# Side-chain replacements in an antibody Fv against a Bacillus YolD-like protein

The surface covered by the binder, an antibody Fv, lay across the β-strands of a YolD-like family protein from Bacillus and extended onto neighbouring loops. It combined aromatic and aliphatic side chains with polar, basic and acidic ones.

Target sequence: MESWEKNFNAWQKSNELIYVEMMKQKKGRTRVYGRLLSFDMNEGYVQIYNDDEKSVHKLSFGEIDHISSTKH

Starting design: VH: QVQLQESGPGLVKPSETLSLTCTVSGGSINEEYFAWGWIRQPPGKGLEWIGSINSKGKTYYNPSLKSRVTISVDTSKNQFSLKMNSMTAADTAVYYCARLVILGPTADDDFLNSMMDYWGQGTLVTVSS VL: QSALTQPPSVSGAPGQRVAISCTGSSANIGEDHSVHWYQQLPRTAPKLLIYGNNVRPSGVPDRFSGSQSGTSASLVITGLQPEDEADYFCQSTDSRTGSQVFGTGTKVTVL

Structure prediction before any mutation:
Amino acid sequence: MESWEKNFNAWQKSNELIYVEMMKQKKGRTRVYGRLLSFDMNEGYVQIYNDDEKSVHKLSFGEIDHISSTKH
Amino acid sequence: QVQLQESGPGLVKPSETLSLTCTVSGGSINEEYFAWGWIRQPPGKGLEWIGSINSKGKTYYNPSLKSRVTISVDTSKNQFSLKMNSMTAADTAVYYCARLVILGPTADDDFLNSMMDYWGQGTLVTVSS
Amino acid sequence: QSALTQPPSVSGAPGQRVAISCTGSSANIGEDHSVHWYQQLPRTAPKLLIYGNNVRPSGVPDRFSGSQSGTSASLVITGLQPEDEADYFCQSTDSRTGSQVFGTGTKVTVL
Repeated sequence: MESWEKNFNAWQKSNELIYVEMMKQKKGRTRVYGRLLSFDMNEGYVQIYNDDEKSVHKLSFGEIDHISSTKH
Repeated sequence: QVQLQESGPGLVKPSETLSLTCTVSGGSINEEYFAWGWIRQPPGKGLEWIGSINSKGKTYYNPSLKSRVTISVDTSKNQFSLKMNSMTAADTAVYYCARLVILGPTADDDFLNSMMDYWGQGTLVTVSS
Repeated sequence: QSALTQPPSVSGAPGQRVAISCTGSSANIGEDHSVHWYQQLPRTAPKLLIYGNNVRPSGVPDRFSGSQSGTSASLVITGLQPEDEADYFCQSTDSRTGSQVFGTGTKVTVL
């Protein structure tokens, strides 16, 4: 079992604030914050809701450099 | 910033059909994890969900209203609409449109967990002869 | 139509703590069914206050908190302020019908 899947299951249940660091391809937008709504290990994506912006971000695993909880 | 605005007649005769439209600005009506809903509130009373439509066109209706309600989307106008047949005085209420965020495990699990993060200002509909 | 059960009213003096219960069934409150809360100030549209049982969106004061246990949920207001005088509604999703189900509503009065 991949550590990502175990973490995703825990974060989704806790509504824990997480962040995603994007693969560097452009200046700016290197980090996205939110609550994990869903993920798909087969299709390779996460969906994150940011309640400050009231926005949903669908991020493919290929776009992700790092993903973690803000609680550390 | 996303905004929702209800439009339609404020007065409906008994037995006639209510037709309301909600215009969405500042965001797309087609986004996968959003659904679009109608809620009403009779004066001085609580909130009653009428129904919703998701990005794939699937509708959910309040079972008590299902026989006379239709919700639809016009993506070219970024709008969704409510039609409610056979209106009576009991249907007098403020009608709200709202955006639902699907919080379930997938976008297809909207039957499990959704919440309303944007609301329109509401429009009073009075049913009177 | 089913509704989630809330007390019709609660009251408290400024600075006090009030709690609002929201009771449902296993079809609409539980492990897969989060409870969400809305504040409705007089003559305004409802506003999302708490989602996912306990998550406070940006702009909501930290004196508001939520919890869920079994088939019930609770909204707690600590340090009650005059501007908290409003109607409060819980809401969840009913798995039998896919319906969004609101609570009966609670009027909070600040004495």

Binder residues are marked HC (heavy chain) or LC (light chain) and numbered sequentially along each chain, without an antibody numbering scheme. At the start, CDR-H3 gathered around target Y49 and K54, while CDR-H1 met target S38, Q47, V56 and K58. CDR-L2 and the adjoining framework residue LC Y51 covered target N15, R35, Y49, D51 and D52.

All structures and outcomes here were computed, with each verdict resting on a predicted interface and none on an experiment. Each trial modified the best design so far and was compared with it.

## 1. HC Y118N

HC Y118, in CDR-H3, rested against target K54. Its replacement by asparagine was predicted to leave binding about the same, so the starting design stayed. The asparagine only grazed target K54, and LC S58 gained a backbone hydrogen bond to target D51. The aromatic ring therefore seemed dispensable.

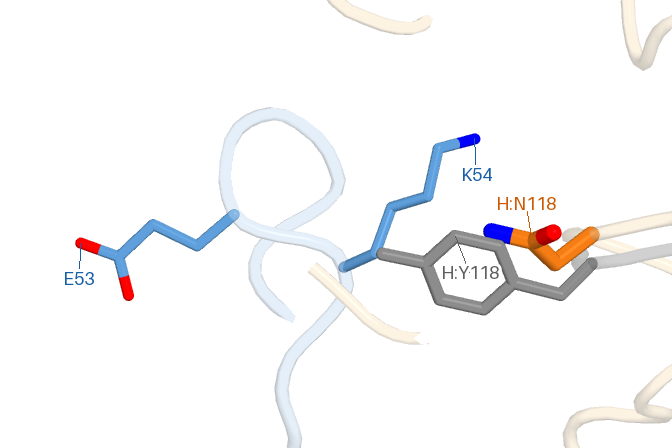
HC Y118N beside target E53 and K54, with the old side chain in gray, the new one in orange and target residues in blue. Here and below, any dashes link polar atoms that lie close in one sampled model; a bond that most other predictions lack is treated as absent in the text.

## 2. HC E32D and LC S99A

HC E32, in CDR-H1, formed a salt bridge with target K58, whereas LC S99, in CDR-L3, had no consistent target contact. Together, the replacements were predicted to improve binding, and both were carried forward.

The shorter HC D32 only brushed target Q47 and K58, and LC A99 likewise found no lasting partner. HC G104 gained a backbone-to-backbone hydrogen bond with target L37, while HC Y33 lost its hydrogen bond to target S38 and LC P57 left target D51. The interface may have settled differently, but neither replacement could be credited alone.

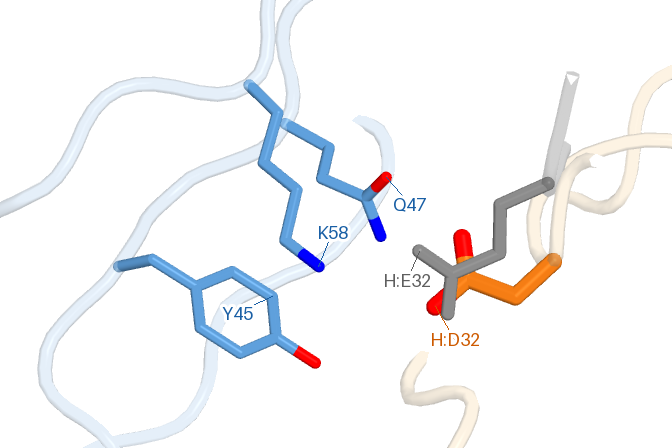
HC E32D with target Y45, Q47 and K58.

## 3. HC M115V

Valine replaced the CDR-H3 methionine that lay against target Y49. This was predicted to impair binding severely, and methionine was retained. The complex could not be modelled reliably. Both residues are hydrophobic, so the short, branched valine may simply have lacked the reach to cover the target's ring.

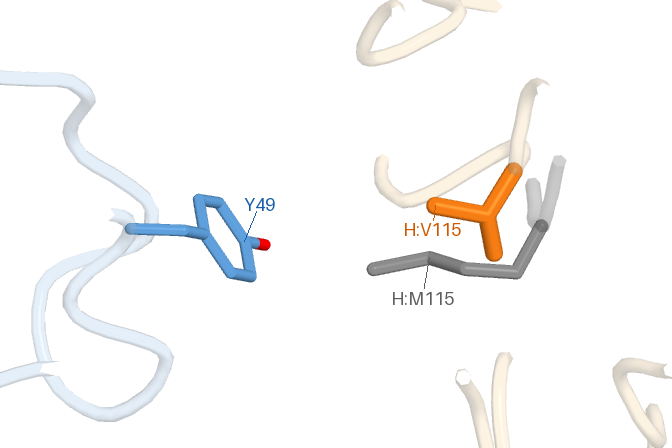
HC M115V with target Y49.

## 4. LC G52E

LC G52, in CDR-L2, hydrogen-bonded through its backbone to target N15. Introducing glutamate was predicted to impair binding greatly, and the replacement was dropped. No dependable arrangement of the two proteins emerged. This design apparently accommodated the added side chain poorly, although there were no contacts to show why.

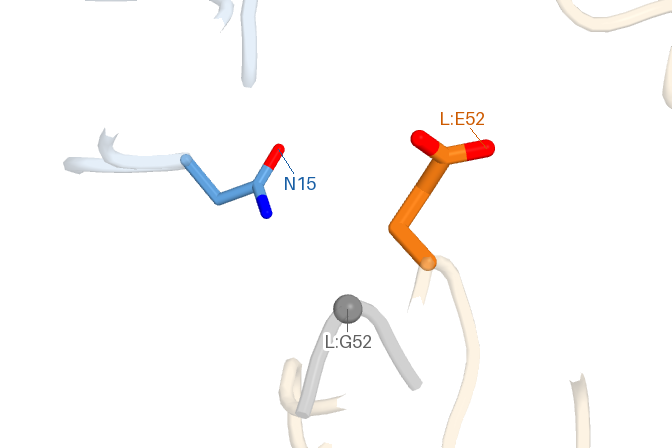
LC G52E with target N15.

## 5. HC G104D and HC Y118F

Within CDR-H3, HC G104 shared a backbone hydrogen bond with target L37, and HC Y118 leaned on target K54. The paired replacements were predicted to impair binding and were not kept.

HC F118 preserved the lysine contact, but HC D104 lost the backbone bond and merely skimmed target Q12. Glycine permits loop shapes that other residues resist, which made HC G104D the likelier cause, though it was not tested alone.

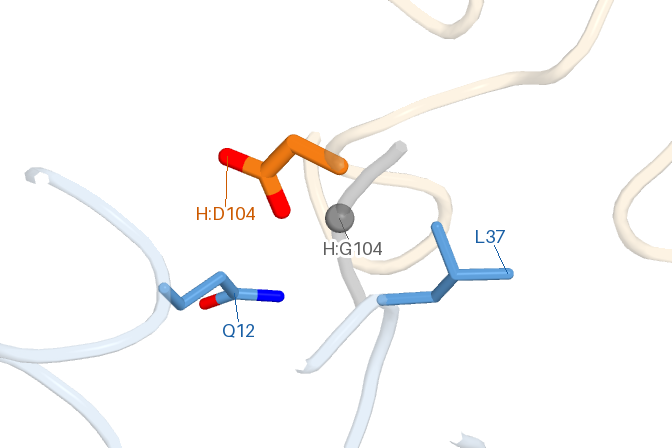
HC G104D with target Q12 and L37.

## 6. LC V55Y

LC V55, in CDR-L2, sat against target R35. Tyrosine in its place was predicted to impair binding, so valine remained.

The tyrosine touched target N15 and R35 and hydrogen-bonded to the backbone of the former. HC Y33 also reached target L37, and LC Y51 gained a hydrogen bond to target R35. However, LC Y51 left target Y49, and the backbone bonds from LC G52 to target N15 and from HC G104 to target L37 disappeared. The bulky ring probably won its contacts by displacing its neighbours.

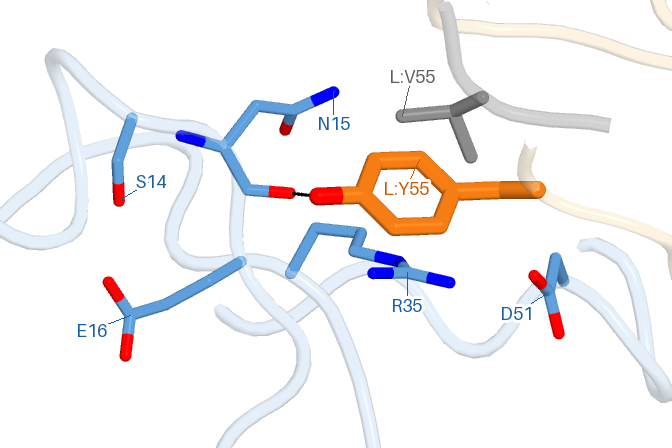
LC V55Y with target S14, N15, E16, R35 and D51.

## 7. HC Y33H and HC Y118Q

HC Y33, in CDR-H1, covered target Q47 and V56, while HC Y118 contacted target K54. Predicted binding was essentially unchanged by the two replacements, and neither was adopted.

Histidine hydrogen-bonded to target Q47 but gave up target V56, and glutamine still lay along target K54, now joined by HC Q1. LC P57 and LC S58 gained contacts with target D51, while the HC G104 backbone bond was lost. These gains and losses may have roughly cancelled.

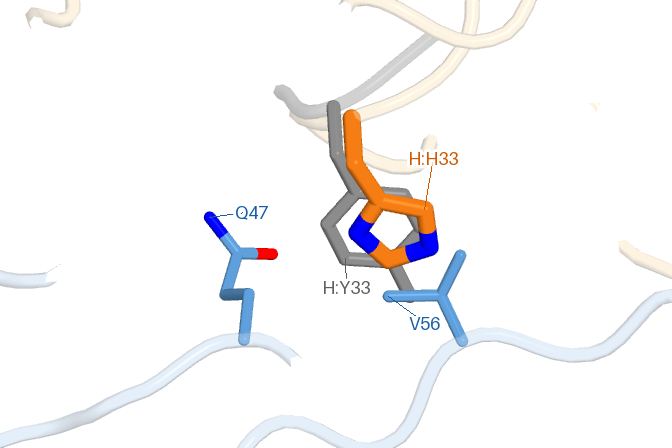
HC Y33H with target Q47 and V56.

## 8. HC D32R

HC D32 made only light contact with target Q47 and K58. Reversing its charge with arginine was predicted to impair binding sharply, and aspartate stayed. No trustworthy model of the complex resulted. Repulsion from target K58, perhaps compounded by the longer side chain, was a plausible cause, since charges interact even without close packing.

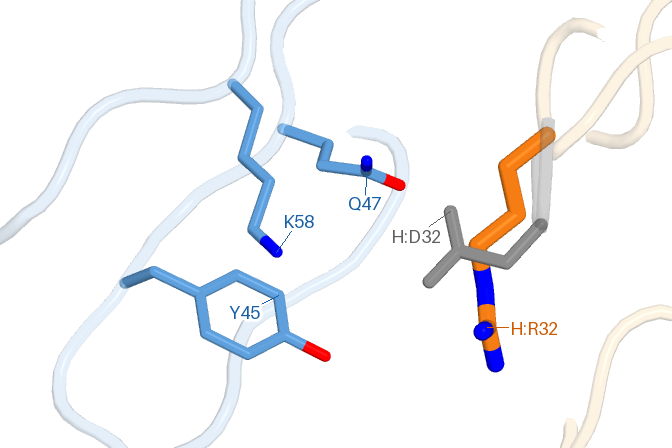
HC D32R with target Y45, Q47 and K58.

## 9. HC L103Y

HC L103, in CDR-H3, scarcely reached target L37. The replacement by tyrosine was predicted to improve binding and became part of the best design so far.

The ring lay against target L37 and N15, and the residue hydrogen-bonded to the latter. LC P57 and the LC S58 backbone also engaged target D51. A larger side chain with a polar tip probably suited this boundary between hydrophobic and polar surface.

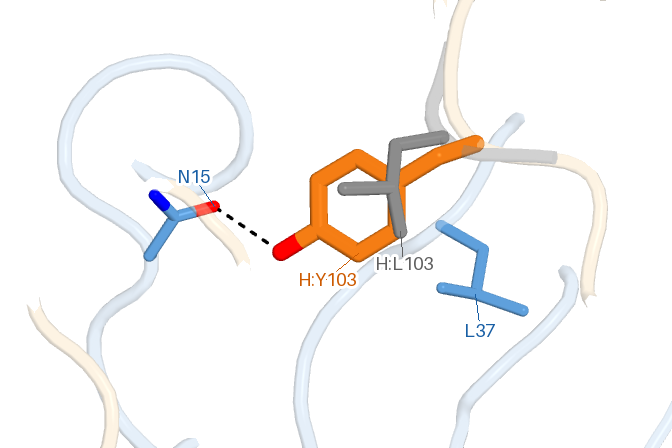
HC L103Y with target N15 and L37.

## 10. HC R99L

At the base of CDR-H3, HC R99 donated a hydrogen bond to the backbone of target K54. Leucine was predicted to impair binding severely and was discarded. The Fv could no longer be placed with confidence. A leucine side chain cannot donate that bond, so the replacement probably removed a polar anchor.

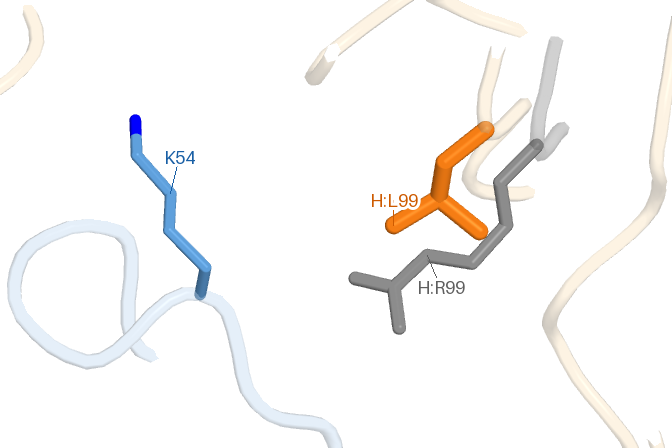
HC R99L with target K54.

## 11. HC V101R and HC Y103W

HC V101, in CDR-H3, nestled against target L37 and Y49, while HC Y103 touched target L37 and hydrogen-bonded to target N15. Replacing both was predicted to impair binding greatly, leaving the best design so far unchanged.

The modelled complex was too uncertain to assign contacts. Arginine may have forced a charge into a hydrophobic patch, or tryptophan may have been too broad, but the two effects could not be separated.

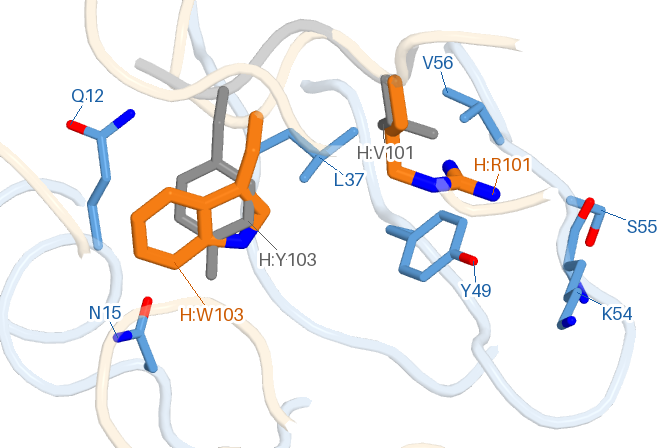
HC V101R and HC Y103W laid onto the earlier design's pose, with target Q12, N15, L37, Y49, K54, S55 and V56.

## 12. HC Y33S

HC Y33 now spanned target Q47, V56 and K58. Shrinking it to serine made little difference to predicted binding, and tyrosine was kept. Serine still touched target V56 and hydrogen-bonded to target Q47, while HC Y103 lost its hydrogen bond to target N15. As in trial 7, a polar contact may have compensated for reduced packing.

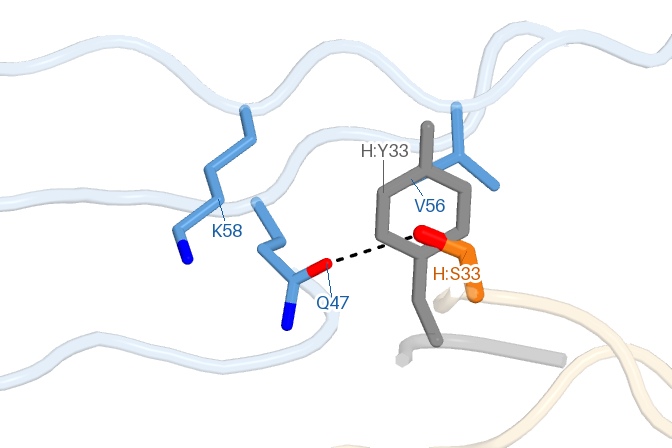
HC Y33S with target Q47, V56 and K58.

## 13. LC G52E

LC G52, still bonded through its backbone to target N15, was again replaced by glutamate, this time in a design carrying HC Y103. The replacement was predicted to improve binding and was carried forward.

Glutamate kept the backbone bond and lay against target L37. HC M115 also reached target L37, HC V101 met target V56, and the HC I102 backbone hydrogen-bonded to target Q47. The hydrogen bonds from HC Y103 to target N15 and from HC G104 to target L37 were lost.

Only HC L103Y distinguished this design from that of trial 4. The tyrosine may have allowed CDR-H3 to settle in a way that accommodated glutamate, so that the value of one replacement depended on the other.

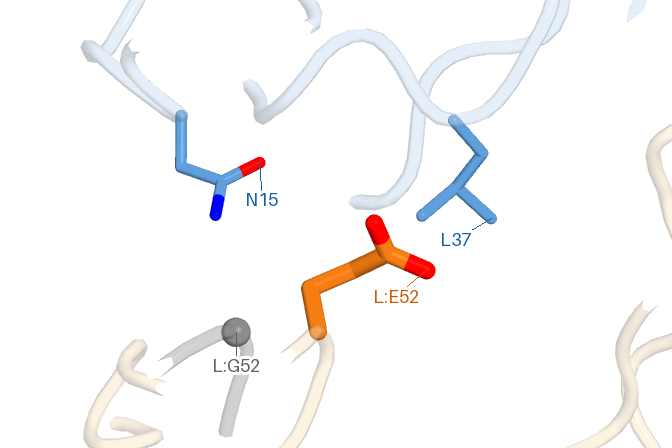
LC G52E with target N15 and L37.

## 14. HC Y103F

HC Y103 rested on target L37, and its replacement by phenylalanine removed only the hydroxyl. This was predicted to impair binding strongly, so tyrosine stayed.

The ring still touched target L37, but the contacts gained in trial 13 by HC V101, HC I102 and HC M115 vanished. The hydroxyl may have supported the loop's arrangement. It had no hydrogen bond to the target at this stage, however, so its own contacts did not explain the loss.

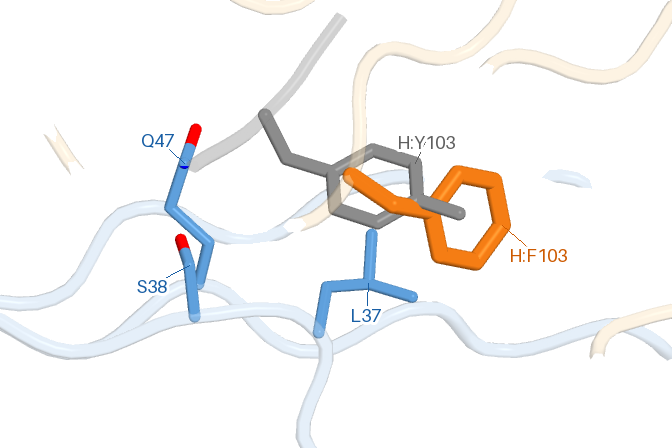
HC Y103F with target L37, S38 and Q47.

## 15. HC D117E

HC D117, in CDR-H3, pressed against target Y49 and hydrogen-bonded to it, while its backbone bonded to target K54. Lengthening it to glutamate was predicted to impair binding severely, and aspartate was retained. No reliable binding geometry was found. Because the charge was conserved, the extra methylene probably misplaced the carboxylate in a closely fitted site.

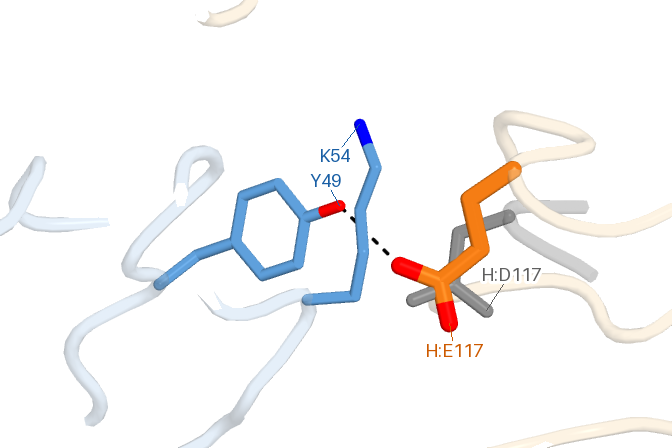
HC D117E with target Y49 and K54.

## 16. HC M115F

HC M115 lay across target L37 and Y49. Phenylalanine at this position was predicted to improve binding and was adopted. It touched the same target residues, so the gain probably came from the fit of a broad, rigid ring. This agreed with trial 3, where valine seemed too short.

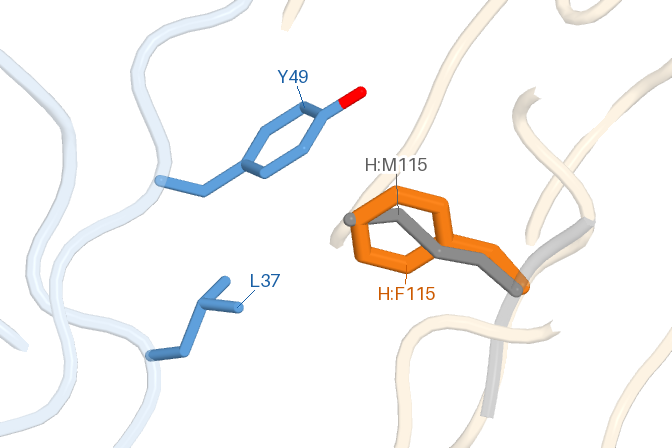
HC M115F with target L37 and Y49.

## The resulting design and the target's preferences

The best design overall combined HC E32D, HC L103Y, HC M115F, LC G52E and LC S99A. Together, these replacements were predicted to improve binding greatly over the start, and the interface was modelled with confidence.

Final design: VH: QVQLQESGPGLVKPSETLSLTCTVSGGSINEDYFAWGWIRQPPGKGLEWIGSINSKGKTYYNPSLKSRVTISVDTSKNQFSLKMNSMTAADTAVYYCARLVIYGPTADDDFLNSFMDYWGQGTLVTVSS VL: QSALTQPPSVSGAPGQRVAISCTGSSANIGEDHSVHWYQQLPRTAPKLLIYENNVRPSGVPDRFSGSQSGTSASLVITGLQPEDEADYFCQSTDSRTGAQVFGTGTKVTVL

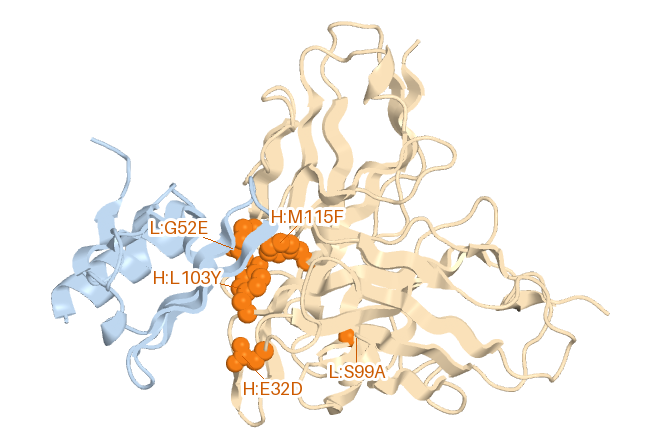
The whole final complex, with the target in pale blue, the binder in pale orange and side chains that differ from the start as orange spheres.

The predictions favored hydrophobic coverage of target L37, Y49 and V56 by CDR-H3. This came from a compact valine at HC 101, a large nonpolar side chain at HC 115, preferably phenylalanine, and tyrosine with its hydroxyl at HC 103. Glutamate at LC 52 extended the coverage, but was favored only with HC Y103 present.

Around that patch, the predictions favored keeping HC R99 and HC D117 as hydrogen-bonding partners for target K54 and Y49. They also favored an acidic residue at HC 32, where aspartate formed a salt bridge with target K58 in the final model. LC Y51, a small LC V55, LC P57 and LC S58 covered the region around target R35, D51 and D52. HC 33 and HC 118 were more permissive and accepted smaller polar residues.

The changes to avoid, by prediction, were a positive charge at HC 32, leucine at HC 99, loss of the hydroxyl at HC 103, a short side chain at HC 115, a longer acid at HC 117 and a bulky ring at LC 55. HC G104D, HC V101R and HC Y103W remained suspect, although each was tried only alongside another replacement.